Fitting an antibody to a DnaJ-class chaperone

A lone lysine stands among the tyrosines, valines and phenylalanine of a mostly helical patch on a DnaJ-class molecular chaperone from Aminobacter. That patch is our site, and the binder is an antibody Fv.

Target sequence: MTGTALYEVLGVGRNATPDEINNAYVEKVSNLPNCGISGLIVKVFGLKYHFDYAYSVLGNASKRSLYDAEPDKFDSATPNYLGF

Starting binder: VH: DVQLQESGPSLVKPSQTLSLTCSVTGDSVTIGVLSWIRKFPGNRLEYMGYVFLDGILDYNPSLKSRISITRDTSKNQYYLDLNSVTTEDTATYYCANVMKDYWGQGTLVTVSA VL: DIVLTQSPATLSVTPGNSVSLSCRASQSVLISLHWYQQKSHESPRLLIKYTSHLDSGIPSRFRGRGRGTRFRLSINSVETEDFGMYFCQQDFLDNYTFGGGTKLEIK

The two are predicted to dock like this:
């Protein structure tokens, strides 16, 4: 769903509070695996970028309001997650 | 379990190409991402670029016109070519996976006439 | 690029005393700030990842904290093996930059 893509990246609902968004981001990036399997490392880098991007939008009140109003103007591709 | 070692010439003349090799010993799958990083005489570090095991590359934009990072998976070797060097490219060059704390020992390359 | 400014450039300390090193980012990097140590004639060594998480094998006298644009590395009761260079590094949104470093030296 286009209007919820960044919320789905962080695993929170559209009505999440700023604190819930912040905690979800911190949990996602803090628990990223640091393993040496090349395929997993590639996906971990992709996941981190998408977590960073989602929080850069949803963690900023002005950008969040813009996203909620016009989600199509933001990059909203959801990465394929492996157990995150 | 993984060791990285840089090799190549220690002296390069201006306008030439600096070519370095990073040899990986041990379990090359655990490397994953290989980066080239250099340390200038003033202790500044610069991230030059990286390559994933699947061949995806990214270069520092400031070097993009001069840099090439390649690999030979059959030899577990990664290569750095930096074209058209000047004395400002004098630095210690490292290959590394920074987040996994795998670093080579570094090789000093001096660019001098 | 996000600029990381480290201060002080040099910090002289007597072993046994505690120190604190600063890293300031030109824009928020959230918690994507990592700390490295480099001793003379050695390669850099990861100390702390994601602001405050000690890497495996790093002594507990090292402690990181901060968020956004202001970060600190603390070393309680500096030991003689702690002297060397300390670098902060960030990787927010695939932007990879290093700070200029702080030299920790014996007073």
């Amino acid at each position: 769903m286009t209007g919820t893509a960044l919320y789905e990246v962080l695993g929170v609902g559209r009505n999440a509070t700023p604190d819930e968004i912040n905690n979800a981001y911190v949990e996602k990036v803090s628990n990223l695996p640091n393993c040496g399997i090349s395929g997993l490392i590639v996906k971990v880098f992709g996941l981190k970028y998408h977590f960073d991007y989602a929080y850069s939008v949803l963690g900023n009140a002005s950008k969040r309001s813009l996203y909620d109003a016009e989600p199509d103007k933001f990059d909203s591709a959801t990465p394929n997650y492996l157990g995150f | 379990d993984v060791q990285l070692q840089e090799s190549g010439p220690s002296l390069v003349k201006p306008s030439q190409t600096l070519s370095l090799t990073c040899s990986v010993t041990g379990d090359s799958v655990t490397i994953g991402v290989l980066s080239w990083i250099r340390k200038f005489p003033g202790n500044r570090l610069e991230y030059m670029g990286y390559v994933f095991l699947d061949g995806i590359l990214d270069y520092n934009p400031s070097l993009k016109s001069r840099i090439s990072i390649t690999r030979d998976t059959s030899k577990n070797q990664y290569y750095l070519d930096l074209n058209s060097v000047t004395t400002e490219d004098t630095a210690t060059y490292y290959c590394a996976n920074v987040m996994k704390d795998y670093w080579g020992q570094g090789t000093l390359v001096t660019v001098s006439a | 690029d996000i600029v990381l400014t480290q201060s002080p450039a040099t910090l002289s300390v007597t072993p046994g005393n505690s120190v604190s090193l600063s890293c300031r980012a030109s824009q928020s990097v959230l918690i994507s700030l990592h700390w490295y140590q480099q001793k003379s004639h050695e390669s850099p060594r990861l100390l702390i990842k994601y602001t405050s998480h000690l890497d495996s094998g790093i002594p507990s006298r090292f402690r990181g904290r901060g968020r956004g644009t202001r970060f600190r590395l603390s070393i309680n009761s500096v030991e003689t093996e702690d002297f060397g260079m300390y670098f902060c590094q960030q990787d927010f949104l695939d932007n990879y930059t290093f700070g200029g470093g702080t030299k920790l030296e014996i007073k």

Every structure here is computed, and every binding change is a model's prediction rather than a measurement. Binder residues carry H: or L: for the heavy or light chain, numbered sequentially along each, while target residues have no prefix. Each mutant is compared with the baseline, the best design so far.

What's the predicted effect on binding of L:Ser32→His in CDR-L1 with L:Lys49→Thr in the framework? Neither original residue has reliable contacts, since the starting design cannot be placed confidently. The effect is negative. The mutant can't be placed either, leaving the reason unclear.

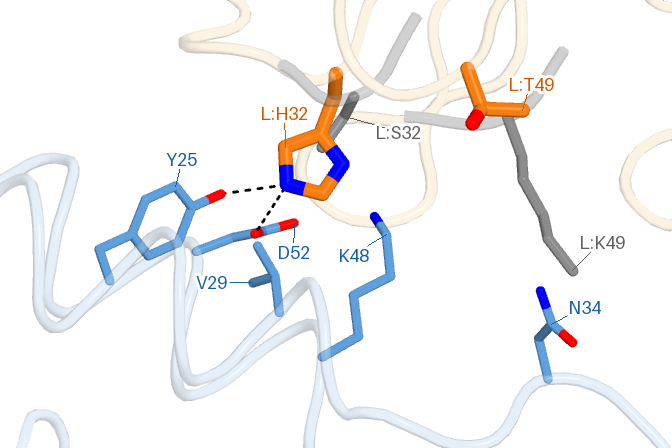
L:Ser32→His and L:Lys49→Thr with Val29, Asn34 and Lys48, showing old side chains in gray, new ones in orange and target residues in blue. Throughout, dashed lines are the polar contacts of just the one model drawn; the discussion ignores those that don't recur across predictions.

How is the computed favourability of binding affected by L:Ser32→Gly, made in the same unplaced loop? It is essentially unaffected. Glycine finds no consistent partner, and the baseline keeps its serine.

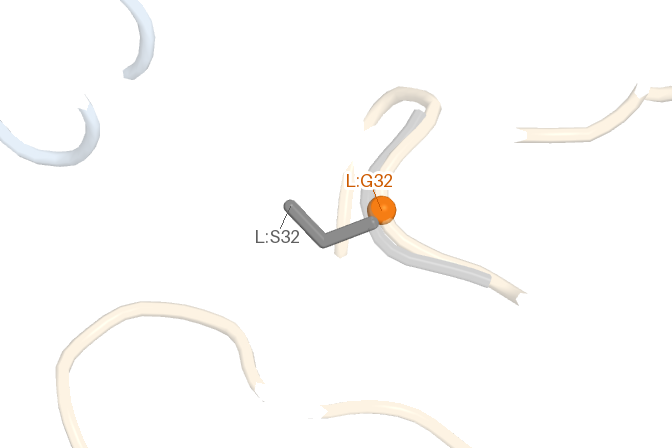
L:Ser32→Gly, with the old binder overlaid on the new pose and no target residue near enough to draw.

Do H:Phe52→Ala in CDR-H2 and L:Leu30→Val in CDR-L1, both still without known partners, render the binder less effective in the model? No, more effective, and both are carried forward. L:Val30 rests against Tyr55, while H:Ala52 makes no lasting contact. Trimming bulk may let the antibody settle, though the credit can't be divided.

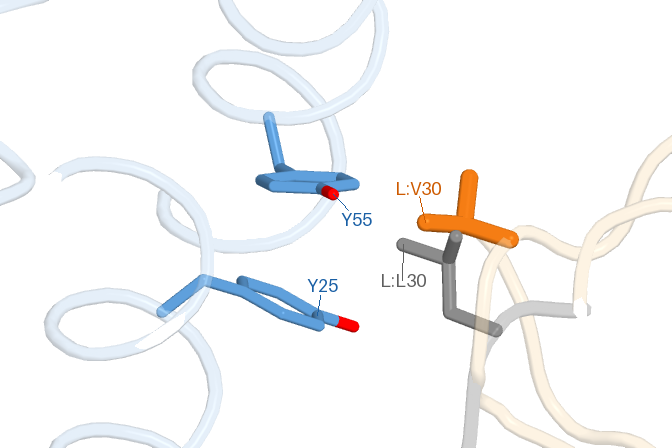
L:Leu30→Val with Tyr25 and Tyr55.

Predicted gain, loss or no change from H:Asn97→Ser in CDR-H3 with L:Phe92→Tyr in CDR-L3? The asparagine has no steady partner, and the phenylalanine lies against Asp52 and Ser56. Gain, and both stay. L:Tyr92 still meets Asp52, and H:Ser97 stays clear of the target. The pose shifts, moving H:Val33 from Phe45 to Lys43 and H:Leu53 from Ser38 to Leu40. A hydroxyl plausibly suits the polar surroundings of L:92, but neither replacement is tested alone.

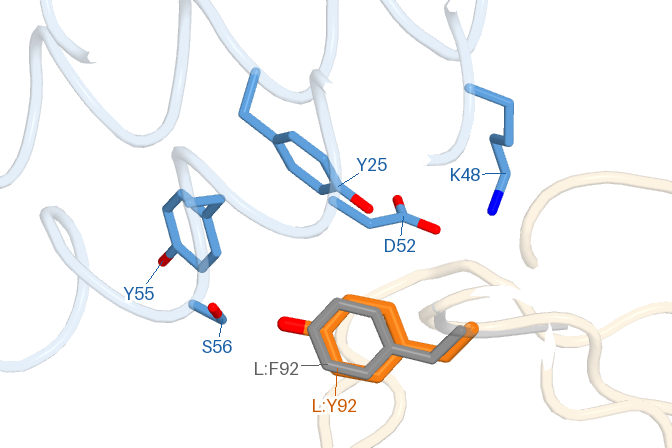
L:Phe92→Tyr with Asp52, Tyr55 and Ser56.

What does H:Met99→Trp do to predicted binding, where the CDR-H3 methionine only grazes Asn34? The effect is neutral, so methionine stays. Tryptophan spreads across Leu32, Asn34, Val42 and Lys43, but touching more of the target does not by itself make a better design.

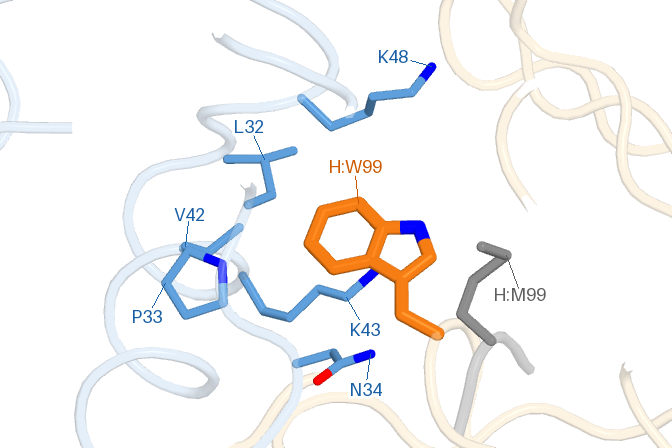
H:Met99→Trp with Leu32, Asn34, Val42 and Lys43.

How does the modelled favourability of binding respond to L:Tyr92→Arg, which replaces the ring lying on Asp52? It goes down sharply, and the model can no longer place the antibody with confidence. Arginine beside aspartate looks attractive, but this spot seems to prefer a flat ring to a flexible, charged chain.

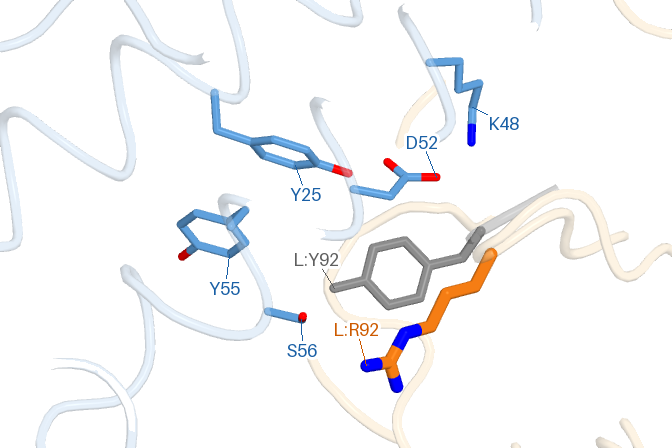
L:Tyr92→Arg with Lys48, Asp52 and Tyr55.

Do L:Tyr50→Ile and L:Leu93→Tyr make the binder less effective by prediction? The CDR-L2 tyrosine covers Val29, Ser30 and Lys48, while the CDR-L3 leucine nestles against Tyr49, Asp52 and Tyr53, its backbone hydrogen-bonding to Asp52. Yes, far less effective, with no dependable pose. Losing the first ring, crowding the leucine's niche, or both could be responsible.

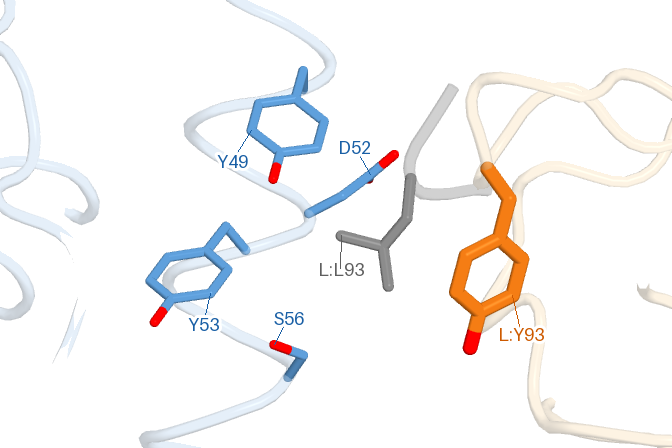
L:Leu93→Tyr overlaid on the baseline pose, with Tyr49, Asp52 and Tyr53.

Is it a computed gain, loss or no change for H:Met99→Trp with H:Lys100→Leu, where the methionine brushes Asn34 and the lysine leans on it? Gain, and the pair enters the baseline. H:Trp99 contacts Asn34 and Val42 and hydrogen-bonds to the Asn34 backbone. H:Leu100 has no regular partner, and H:Tyr50 reaches Lys43. Since tryptophan alone was neutral, the second replacement appears to matter, perhaps by freeing Asn34 for the indole.

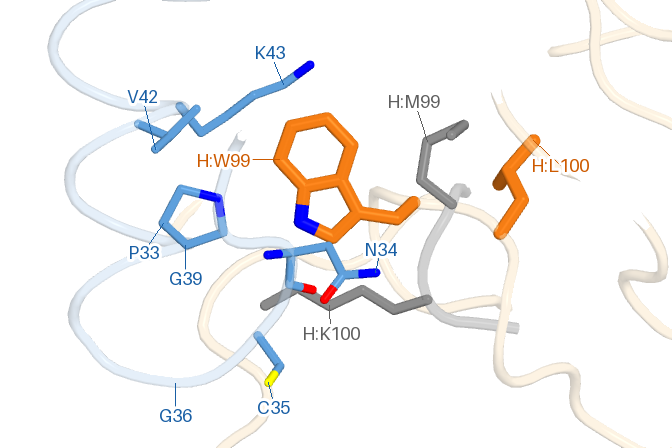
H:Met99→Trp and H:Lys100→Leu with Asn34, Val42 and Lys43.

What's the expected effect on binding of L:Tyr50→Phe, which takes just a hydroxyl from the ring on Val29, Ser30 and Lys48? Strongly negative. The pose changes, putting phenylalanine against Tyr53, Ser56, Val57 and Lys63, with a backbone hydrogen bond to Tyr49. The heavy chain loses contacts with Lys43 and Asn34. The polar tip may help fix the ring's position, although no hydrogen bond from it is evident.

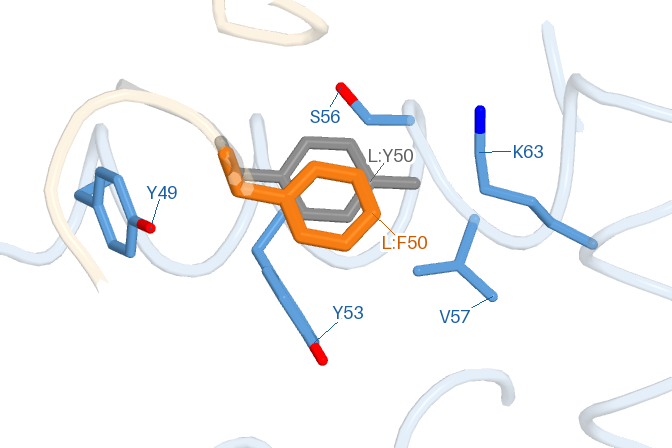
L:Tyr50→Phe, with the old binder overlaid on the new pose, near Tyr49, Tyr53 and Lys63.

How is predicted favourability affected by L:Ser32→His alone, now that the serine hydrogen-bonds to Lys48? It drops steeply, and no reliable pose remains. Histidine is probably too bulky here, which fits both its earlier showing and the tolerance of glycine in the starting design.

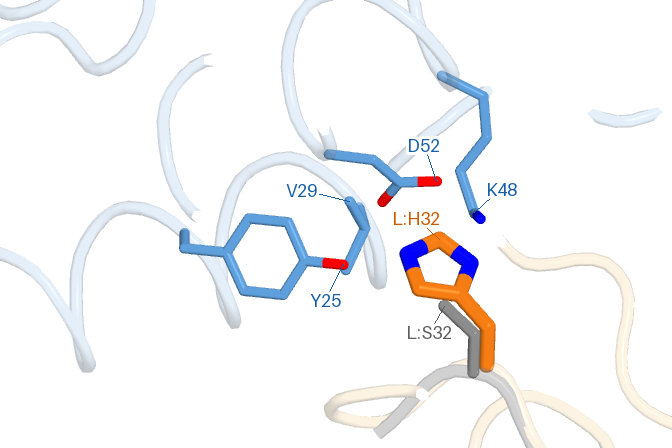
L:Ser32→His overlaid on the baseline pose, with Val29, Lys48 and Asp52.

Do L:Tyr50→Val and L:Leu93→Val weaken modelled binding, replacing the ring over Val29, Ser30 and Lys48 and the leucine among Tyr49, Asp52 and Tyr53? Yes, greatly. L:Val50 scarcely reaches Val29, and L:Val93 keeps only its packing on Asp52. The heavy chain slides from Lys43 and Asn34 toward Val44 and Phe45. Valine looks too short for either job, though the two effects can't be separated.

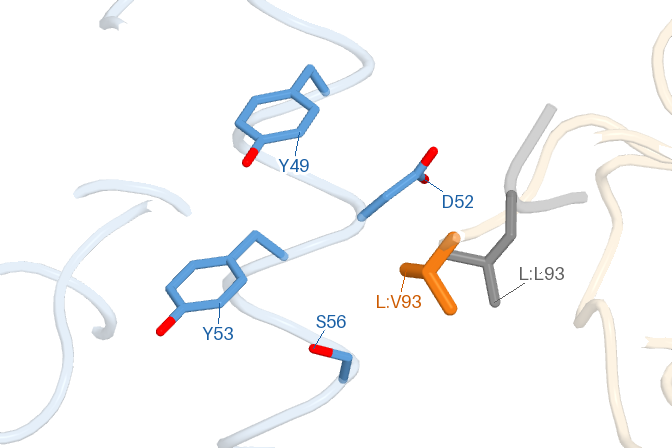
L:Leu93→Val with Tyr49, Asp52 and Tyr53.

Predicted gain, loss or no change from L:Asp91→Ser, where the CDR-L3 aspartate holds Lys48 through a salt bridge and a backbone hydrogen bond? Gain, and serine joins the baseline. The salt bridge goes, the backbone bond survives, and the pose shifts. H:Val33 and H:Tyr50 now meet Phe45 and H:Val29 bonds backbone to backbone with Ser38, while contacts with Lys43, and that of H:Trp99 with Val42, fall away. The charge pair may have held the antibody in a poorer orientation.

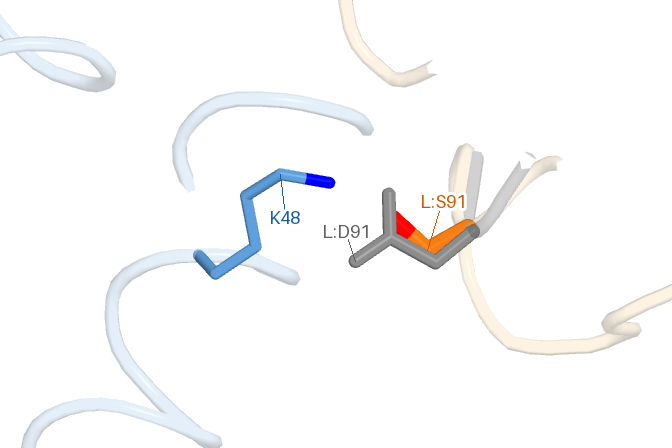
L:Asp91→Ser with Lys48.

What's the computed effect of H:Gly32→Phe with H:Ser97→Asn? The CDR-H1 glycine skims Ser38, Ile41 and Val42, and the serine has no steady contact. The effect is heavily negative, leaving no trustworthy pose. The ring may crowd the target helix, or asparagine may reshape CDR-H3.

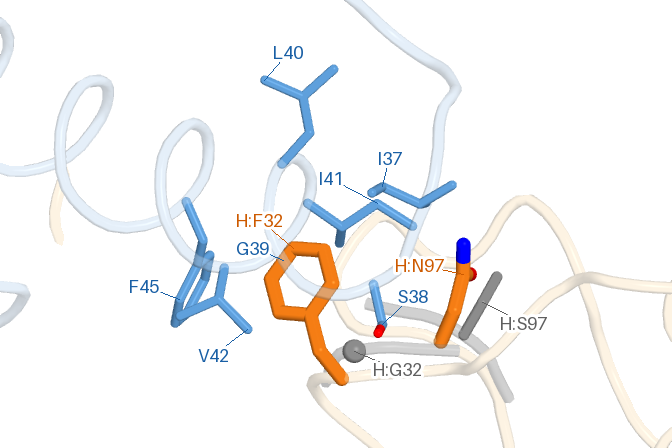
H:Gly32→Phe and H:Ser97→Asn overlaid on the baseline pose, with Ser38, Ile41 and Val42.

How does expected favourability change when H:Gly32→Phe, at that same lightly touching glycine, accompanies L:Tyr50→Thr, at the ring now on Val29 and Lys48? It goes down. H:Phe32 packs against Ile41 and L:Tyr96 against Phe45, but L:Thr50 hardly meets Val29. Three contacts disappear: H:Val29 with Ser38, H:Val33 with Phe45 and H:Trp99 with Asn34. The new packing apparently cannot make up for what is lost.

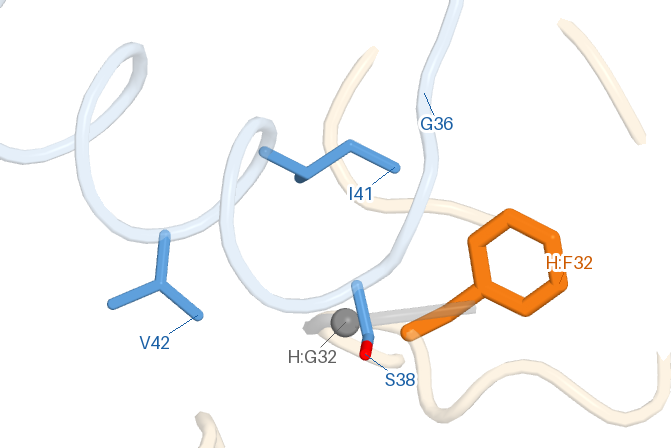
H:Gly32→Phe with Ser38, Ile41 and Val42.

Does H:Leu53→Phe, at a CDR-H2 leucine that just brushes Ser38, render the binder less effective in the model? Yes, less effective. The ring only grazes Val42, and although L:Leu93 gains a backbone hydrogen bond to Lys48, H:Trp99 leaves Asn34. The extra bulk seems to disturb the fit without finding a pocket.

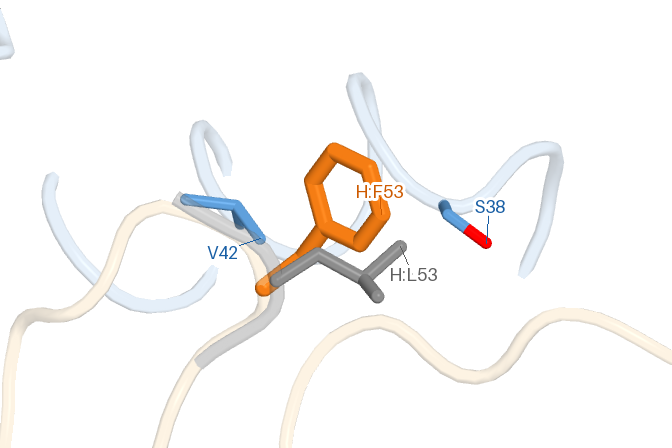
H:Leu53→Phe with Ser38 and Val42.

Modelled gain, loss or no change from H:Ala52→Phe with L:Tyr96→Trp, where the alanine has no firm contact and the CDR-L3 tyrosine lightly touches Phe45? Loss. Both new rings reach Phe45, H:Phe52 also meets Tyr81, and H:Val98 finds Ile41. Yet H:Val29, H:Val33 and H:Trp99 again part from Ser38, Phe45 and Asn34, suggesting that one or both rings displace better contacts.

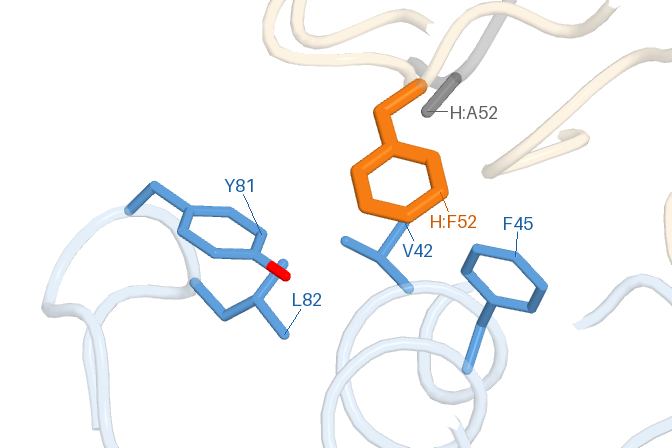
H:Ala52→Phe with Phe45, Tyr81 and Leu82.

What's the predicted effect of H:Gly32→Phe by itself, at the glycine skimming Ser38, Ile41 and Val42? Negative. The ring makes only glancing contact with Ser38, and the same three heavy-chain contacts vanish. Phenylalanine alone is enough to do harm, probably because this loop needs to lie close to the helix.

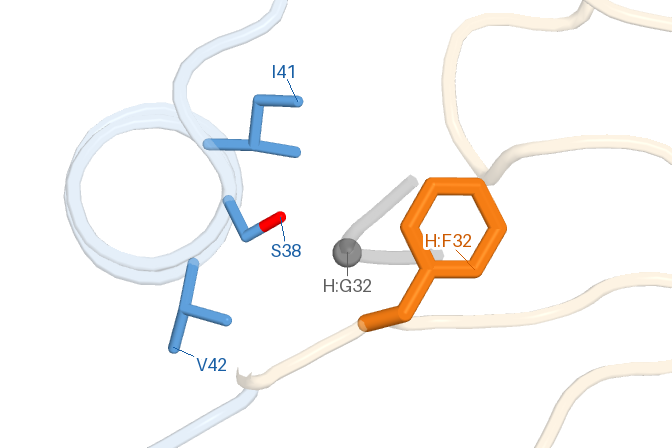
H:Gly32→Phe with Ser38, Ile41 and Val42.

The best design overall carries H:Phe52→Ala, H:Asn97→Ser, H:Met99→Trp, H:Lys100→Leu, L:Leu30→Val, L:Asp91→Ser and L:Phe92→Tyr. Its predicted binding is far better than the start's, though the modelled interface is only moderately confident.

Final binder: VH: DVQLQESGPSLVKPSQTLSLTCSVTGDSVTIGVLSWIRKFPGNRLEYMGYVALDGILDYNPSLKSRISITRDTSKNQYYLDLNSVTTEDTATYYCASVWLDYWGQGTLVTVSA VL: DIVLTQSPATLSVTPGNSVSLSCRASQSVVISLHWYQQKSHESPRLLIKYTSHLDSGIPSRFRGRGRGTRFRLSINSVETEDFGMYFCQQSYLDNYTFGGGTKLEIK

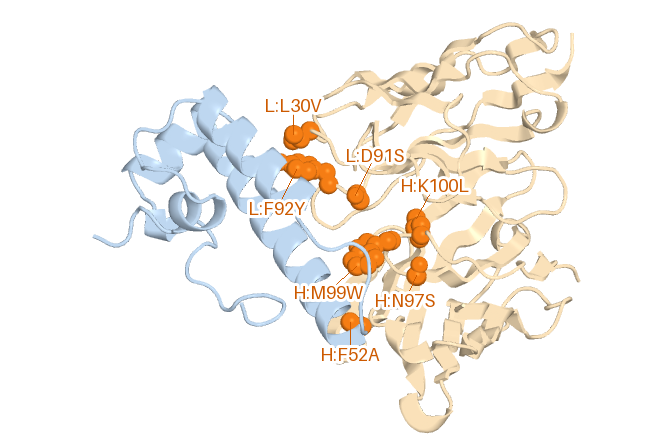
The whole final complex, target pale blue and binder pale orange, with side chains that differ from the start as orange spheres.

So what does this target want? Around Lys48, the predictions favor small neutral hydrogen-bonding partners, L:Ser32 and the backbone of L:Ser91, with L:Tyr50 lying across the lysine and Val29, hydroxyl intact. Along the same helix they favor the ring of L:Tyr92 at Asp52 and Ser56, and the mid-sized hydrophobe L:Leu93 between Tyr49 and Tyr53. Compact L:Val30 sits against Tyr25 and Tyr55.

On the heavy chain, they favor H:Trp99 against Asn34, Ile41 and Val44, paired with H:Leu100. H:Val33, H:Tyr50 and H:Val98 give Phe45 a hydrophobic surround, and glycine at H:32 appears to leave room for H:Val29 to bond with Ser38. They disfavor histidine at L:32, aspartate at L:91, arginine at L:92, every tested substitute for L:Tyr50, and added heavy-chain rings that cost the contacts with Asn34, Ser38 or Phe45.